# Designing a minibinder against a TIGR02450 family Trp-rich protein

The target was a TIGR02450 family Trp-rich protein from a Marinimicrobia bacterium.

Target sequence: MFDTYIFFLKSFINFNYKKANFIFNFRYMHNKYLNSKWTSVKKVKGWRHYQVRNVFKNKKELEIFAVCDKNIFFNVTFNEIRNENLWLPGWKEMD

Starting binder sequence: DKELEKARKEYEKAKKELNKAEKELEDAGINNPKAIKKVDKAKKEMFKAQAKLIKVMIKLMKQQ

A model of the two together, with the target as the first chain:
Amino acid sequence: MFDTYIFFLKSFINFNYKKANFIFNFRYMHNKYLNSKWTSVKKVKGWRHYQVRNVFKNKKELEIFAVCDKNIFFNVTFNEIRNENLWLPGWKEMD
Amino acid sequence: DKELEKARKEYEKAKKELNKAEKELEDAGINNPKAIKKVDKAKKEMFKAQAKLIKVMIKLMKQQ
Repeated sequence: MFDTYIFFLKSFINFNYKKANFIFNFRYMHNKYLNSKWTSVKKVKGWRHYQVRNVFKNKKELEIFAVCDKNIFFNVTFNEIRNENLWLPGWKEMD
Repeated sequence: DKELEKARKEYEKAKKELNKAEKELEDAGINNPKAIKKVDKAKKEMFKAQAKLIKVMIKLMKQQ
């Protein structure tokens, strides 16, 4: 019985640690990406200023929308948004 | 013991539902309110199942 109790305690600790790690990764994605502001280097669908409204962790994609026309939205990958030739952080003025 | 086995099965089921809800949230997007609610509910049920299993084990230890 004591061995059974210790086994379940170890199982609880291990499982709860995994859930804490899930919460940490969720907060990281939320803080880093959700509601973040971006400027496309070249106009995309007629606009440059975009904002993230969802994060798809398994696909490694962001759903972004044009600030001035919320009907214009699409997904970009994490790799695409981090490419400085395509996207700049913040809403910037472009020449 | 039947009580212990029942509590263990409930705990295993609750773990499965939490893992499923978390995967659904990652697929539906971290801003999806329905998926967030499912994770929160599954967490509560998982912790209830842990507490119940602990109580059953303590009860059985006191009987010996």

Every structure and every change in binding described here was predicted by computation, and none was checked by measurement.

1. The thing to know about the binder mutations Y11R, E22K, E26Y and L60Q is that together they greatly weakened the predicted interaction. The starting design remained the baseline. No reliable pose emerged, but binder E22 and E26 had formed salt bridges with target K19 and K57, so removing both acids and placing a lysine near K19 may have contributed.

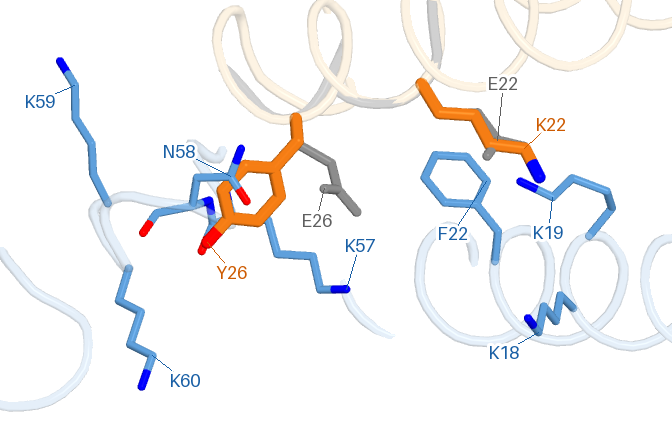
E26Y and E22K on the earlier pose near target K19, F22 and K57, with old side chains gray, new ones orange and target residues blue. Dashes in these pictures mark polar contacts in a single prediction; a bond that most other predictions lack is treated as absent in the text.

2. The K15A, E26N, I30V and M46F variant looked like a worse binder than the baseline in the prediction, and could not be placed with confidence. Binder K15 and M46 had rested against target F15, E26 against target F22 and K57, and I30 against a patch around target F26. The four mutations could not be judged separately here.

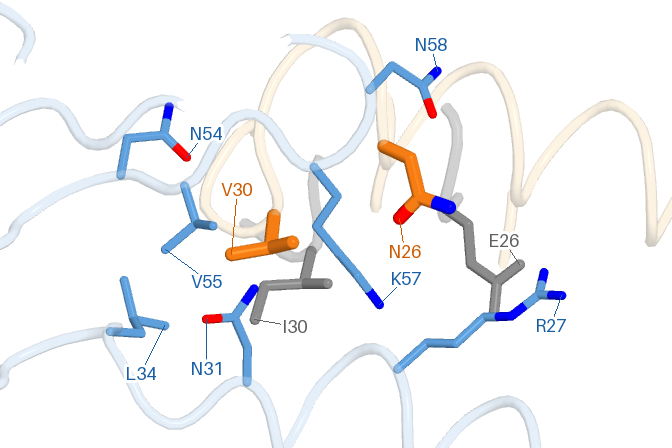
I30V and E26N, with target L34, N54, V55, K57 and N58.

3. Predicted affinity after I30V alone was sharply reduced, and the pose was uncertain. I30, in the loop between the binder's two helices, had nestled against target F26, M29, H30 and V55 while its backbone hydrogen-bonded to N54 and V55. Valine is one carbon shorter and may have been too small to fill that patch.

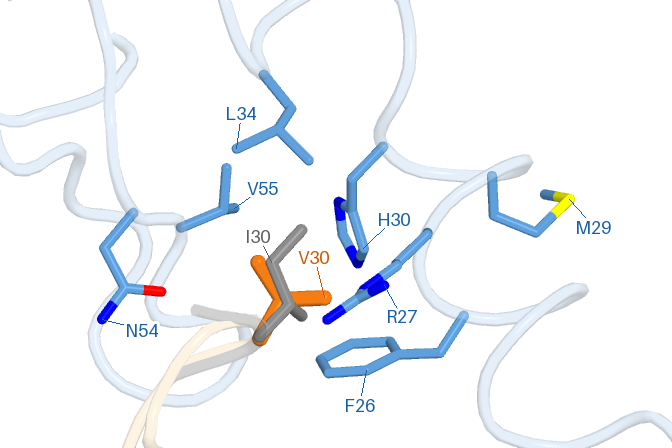
I30V, with target F26, M29, H30, N54 and V55.

4. The computed effect of E22I on binding, judged against the baseline, was a reduction. In the binder's first helix, E22 had touched target F22 and paired with target K19, a salt bridge that isoleucine cannot make. The binder shifted, bringing I22 against target F24 and Y28, and binder R8, L18 and L25 lost their respective contacts with target F8, F15 and F22.

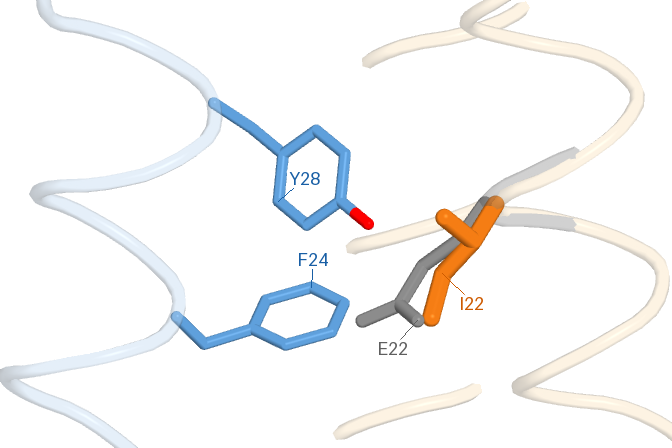
E22I, with the old binder laid onto the new pose beside target F24 and Y28.

5. The thing to know about A28N is that it left the predicted interaction about where it was, and it was not kept. At the end of the binder's first helix, A28 had made a backbone hydrogen bond to target N54, whereas asparagine only grazed target N54 and F56. That bond apparently mattered little.

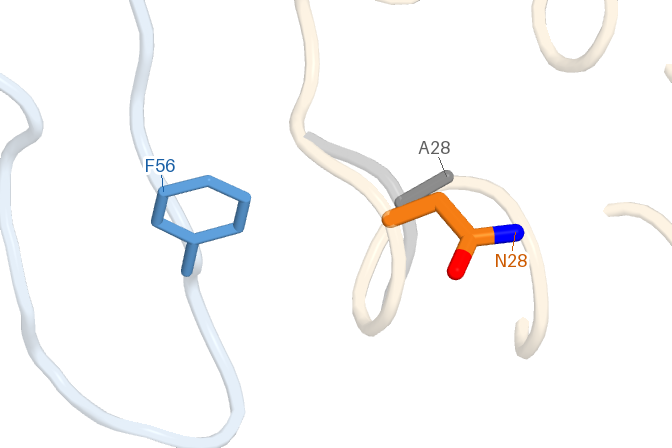
A28N beside target F56.

6. The K15A variant was predicted to be a worse binder than the baseline. Both lysine and alanine at this first-helix position touched target F15, so the contacts alone did not explain the loss. Lysine's long hydrocarbon stem may have covered the ring more fully than a methyl group could.

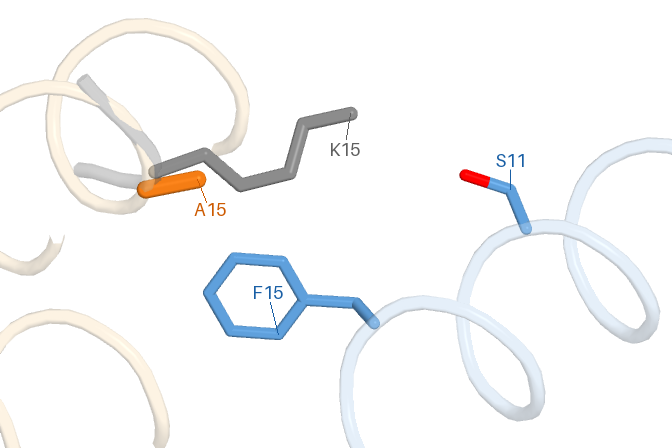
K15A, with target S11 and F15.

7. After Y11L, modelled affinity for the target fell. Y11, in the binder's first helix, had lain against target F12, but leucine merely brushed target F8, and binder L60 also lost touch with target M1. A broad aromatic ring seemed to suit this phenylalanine-rich surface better than a smaller aliphatic group.

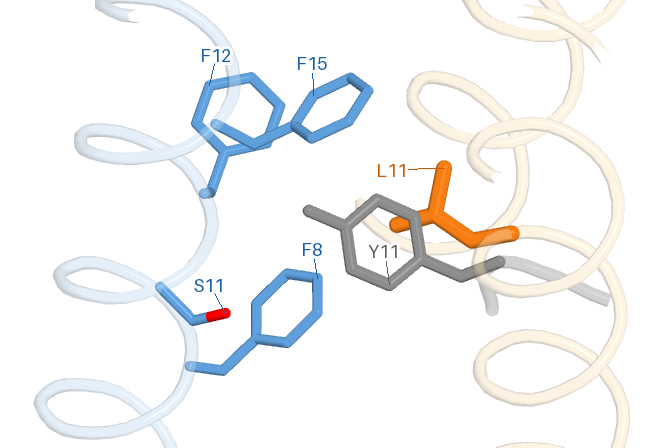
Y11L, with target F8, S11, F12 and F15.

8. The effect of L18D on predicted binding was roughly neutral, so the baseline stood. This first-helix position traded packing against target F15 and K19 for a salt bridge to K19. Elsewhere, binder R8 and L53 left target F8, while binder K43 reached target F22 but also neared the like charge of K19. Gains and losses may have cancelled.

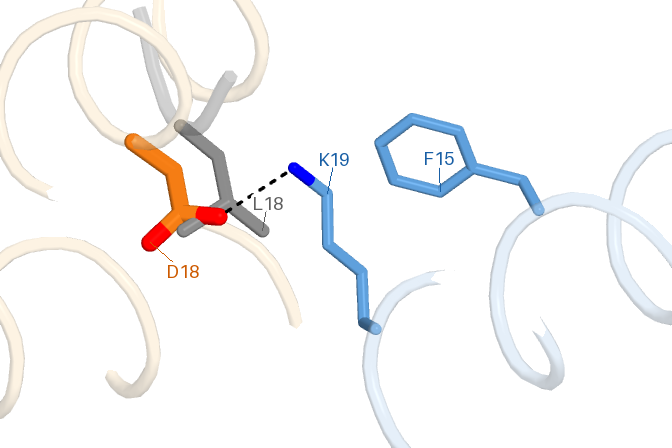
L18D, with target F15 and K19.

9. What stood out about L25Q was that it severely weakened the computed interaction, leaving no trustworthy pose. L25, late in the binder's first helix, had sat against target F22 and F26. A polar amide was probably a poor substitute beside those rings, which offer little to replace its hydrogen bonds with water.

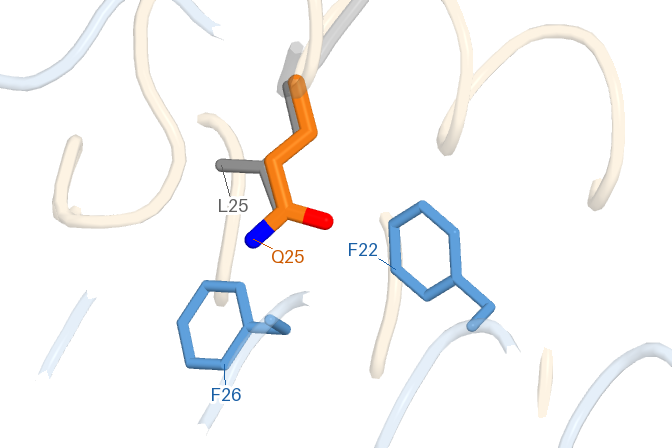
L25Q laid onto the earlier pose, with target F22 and F26.

10. The D27R variant looked, in the model, like a far worse binder than the baseline. D27, near the end of the binder's first helix, had hydrogen-bonded to target N58, in a loop rich in lysines. Arginine may have been repelled there, although no dependable pose was available to show it.

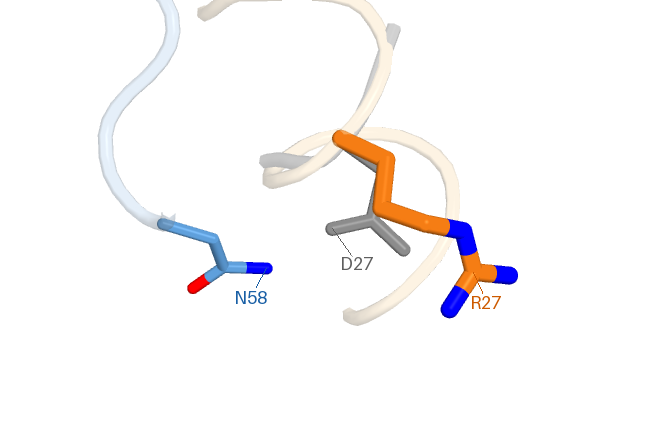
D27R laid onto the earlier pose, with target N58.

11. Expected affinity after E22F was reduced, and the binder's placement was unclear. Like isoleucine before it, phenylalanine removed the salt bridge to target K19. With both an aliphatic and an aromatic replacement faring worse, binder position 22 appeared to benefit more from its charge than from added hydrophobic surface.

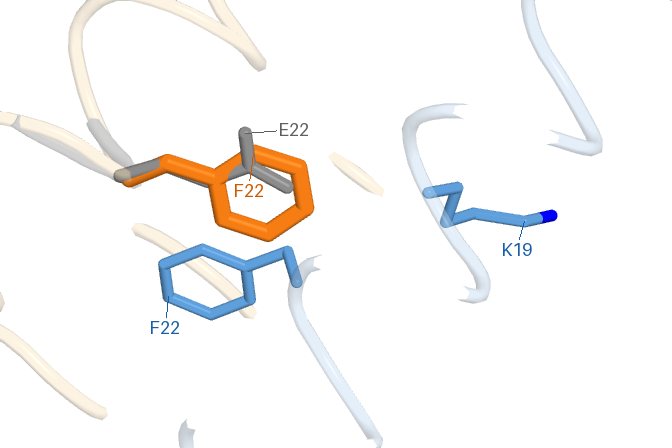
Binder mutation E22F, with target K19 and F22.

12. The combined effect of K15F, N19Y, G29V and N32L on predicted binding was a large reduction, with no well-defined pose. Binder N19 had hydrogen-bonded to target K19, while loop residues G29 and N32 had only skimmed the strand around target N54. Losing that bond could have hurt, as could replacing a flexible glycine, but neither was tested alone.

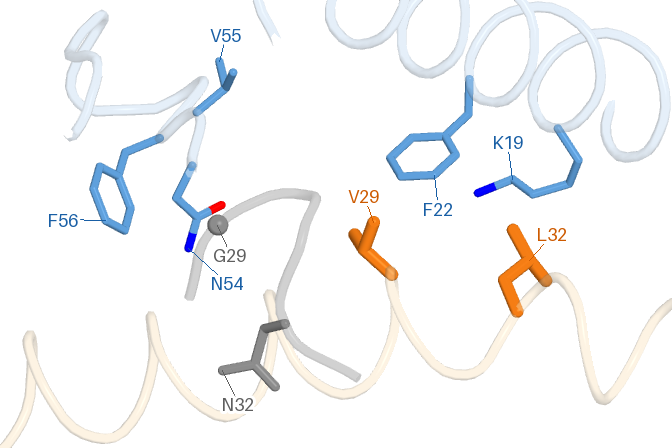
G29V and N32L laid onto the earlier pose, with target N54, V55 and F56.

13. The thing to know about I30L is that it strengthened the predicted interaction, and it entered the baseline. Leucine kept the packing against target F26 and V55 and the backbone bonds to N54 and V55, but gave up M29 and H30. Binder M57 also picked up target T4. Unlike isoleucine and valine, leucine branches farther from the backbone, so a better-fitting shape was a plausible explanation.

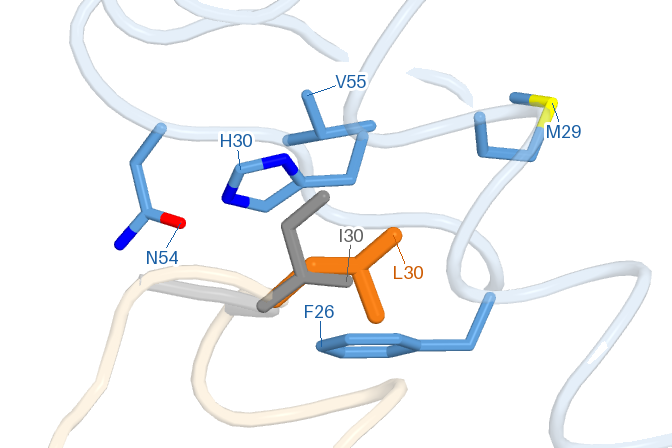
I30L, with target F26, M29, H30, N54 and V55.

14. The K15F, L25K, L30D and Q64S variant was modelled as a much worse binder than the new baseline, and its pose was unresolved. Binder L25 and L30 had both covered target F26, and both became charged. The cost of burying those charges was a likely cause, although the other mutations may have contributed.

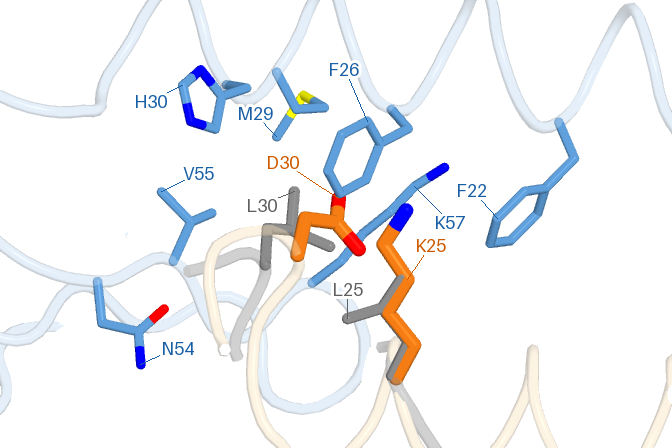
L30D and L25K laid onto the earlier pose, with target F22, F26, M29 and V55.

15. After D1S, Y11W, E26L and M46Q, predicted affinity improved, and all four were carried forward. Binder W11 touched target S11 as well as F12. Binder L26 lost the salt bridge to target K57 but kept the backbone bond, lying against F22, K57 and N58. Binder Q46 still met target F15, and position 1 made no lasting contact. Elsewhere, binder L30 regained target M29, while the losses included the hydrogen bond from binder Q50 to target N16. The larger ring and the new packing may have helped, but no single mutation could be credited.

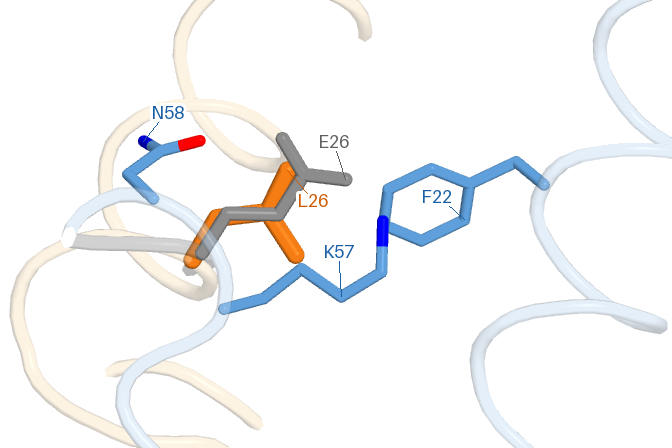
E26L, with target F22, K57 and N58.

16. The effect of K43S on computed binding was an improvement, and it joined the baseline. In the binder's second helix, K43 had only grazed target I23, and serine made no consistent contact. However, binder W11 reached target F15, and binder Q50 recovered its bond to target N16. Removing a long, positive side chain near a lysine-rich target may have let the helices settle better.

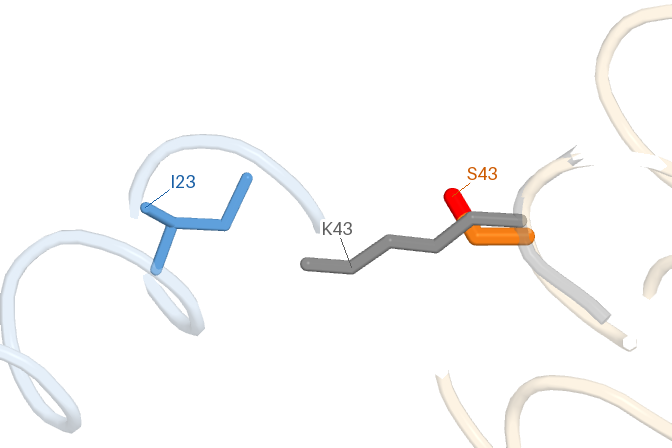
K43S beside target I23.

17. The point about Q46D was that it left the modelled interaction essentially alone, and the baseline kept glutamine. Aspartate at this second-helix position touched target F15, just as glutamine and methionine had. The position seemed to tolerate a shorter, charged side chain without gaining from it.

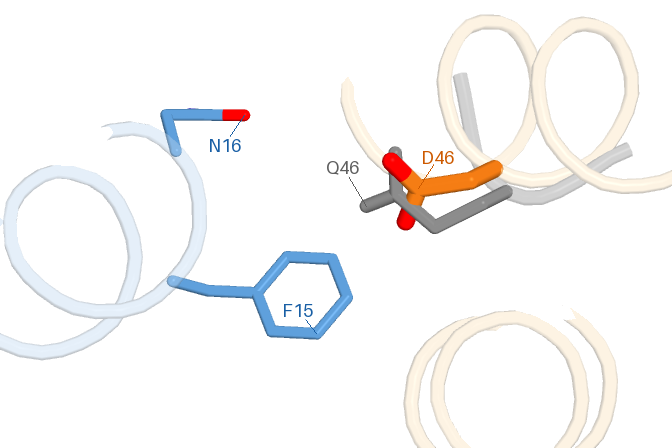
Q46D, with target F15 and N16.

18. The K15A, N19D, L26Q and Q46F variant came out of the prediction as a far worse binder than the baseline. Binder D19 gained salt bridges to target K18 and K19, but binder Q26 lacked the backbone bond to target K57, and binder L4 and L18 slipped off target F8 and F15, respectively. K15A had already hurt on its own in the starting design and may have done so again, though the blame could not be divided.

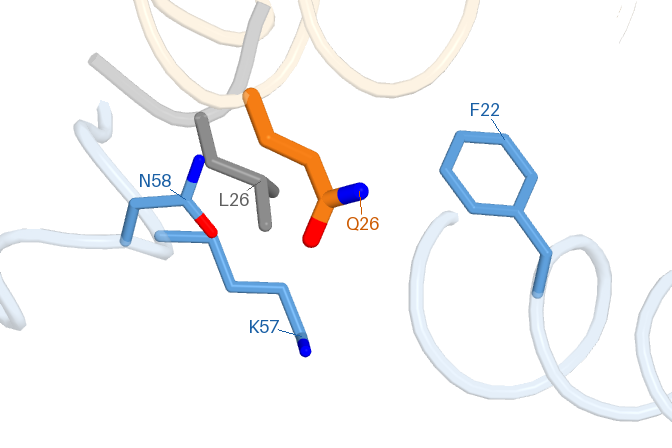
L26Q, with target F22, K57 and N58.

19. Predicted affinity after D27P was reduced, and the baseline stayed. Proline touched target N58 without the hydrogen bond that aspartate had made, and binder L30 lost contact with target M29. Together with D27R, this suggested that the position favored an acidic hydrogen-bond acceptor, though proline may also have distorted the helix end.

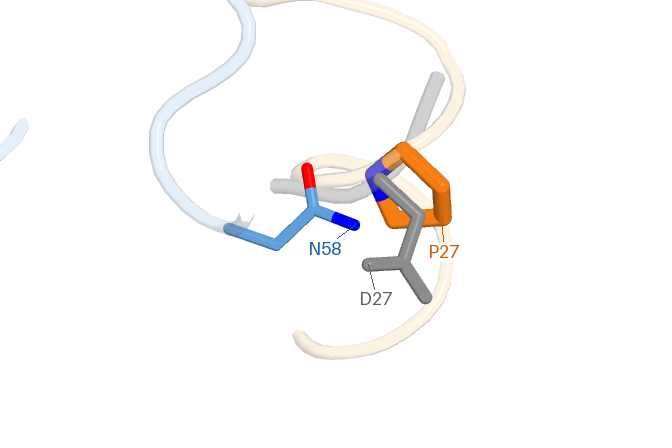
D27P beside target N58.

The best design was variant 16, which carried D1S, Y11W, E26L, I30L, K43S and M46Q. It was predicted to bind far better than the starting design, and its interface was modelled with confidence.

Final binder sequence: SKELEKARKEWEKAKKELNKAEKELLDAGLNNPKAIKKVDKASKEQFKAQAKLIKVMIKLMKQQ

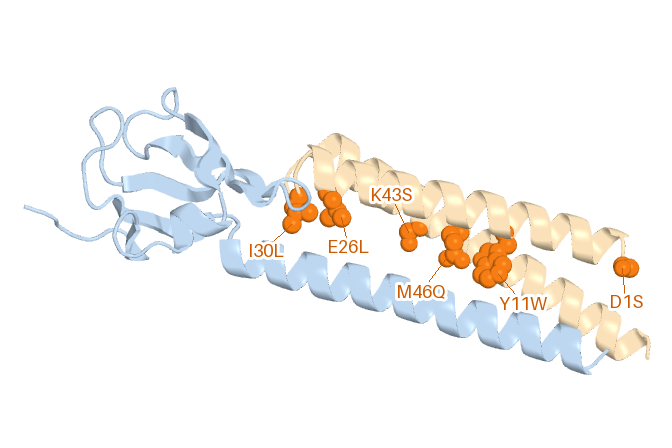
The final complex, with the target pale blue, the binder pale orange and the side chains that differ from the start as orange spheres.

The predictions favored a binder that covered the target's row of phenylalanines: F8, F12, F15, F22 and F26. On the binder, that meant an aromatic ring at position 11, lysine over alanine at 15, and leucine at 25 and 30. Shape mattered at 30, where leucine beat isoleucine and valine did far worse. Binder L53, I54 and M57 added hydrophobic cover from the second helix, although they were never varied.

Around that core, the predictions favored keeping binder E22 paired with target K19 and binder D27 bonded to target N58. Backbone hydrogen bonds from binder positions 26, 30 and 31 held the target segment from N54 to K57, and the salt bridge at 26 could be given up, at least alongside other mutations. Serine was preferred to lysine at binder position 43, while 18, 28 and 46 each tolerated a polar replacement. The changes to avoid, by these predictions, were hydrophobic residues at 22, polar or charged ones at 25 and probably 30, arginine or proline at 27, and smaller side chains at 11, 15 or 30.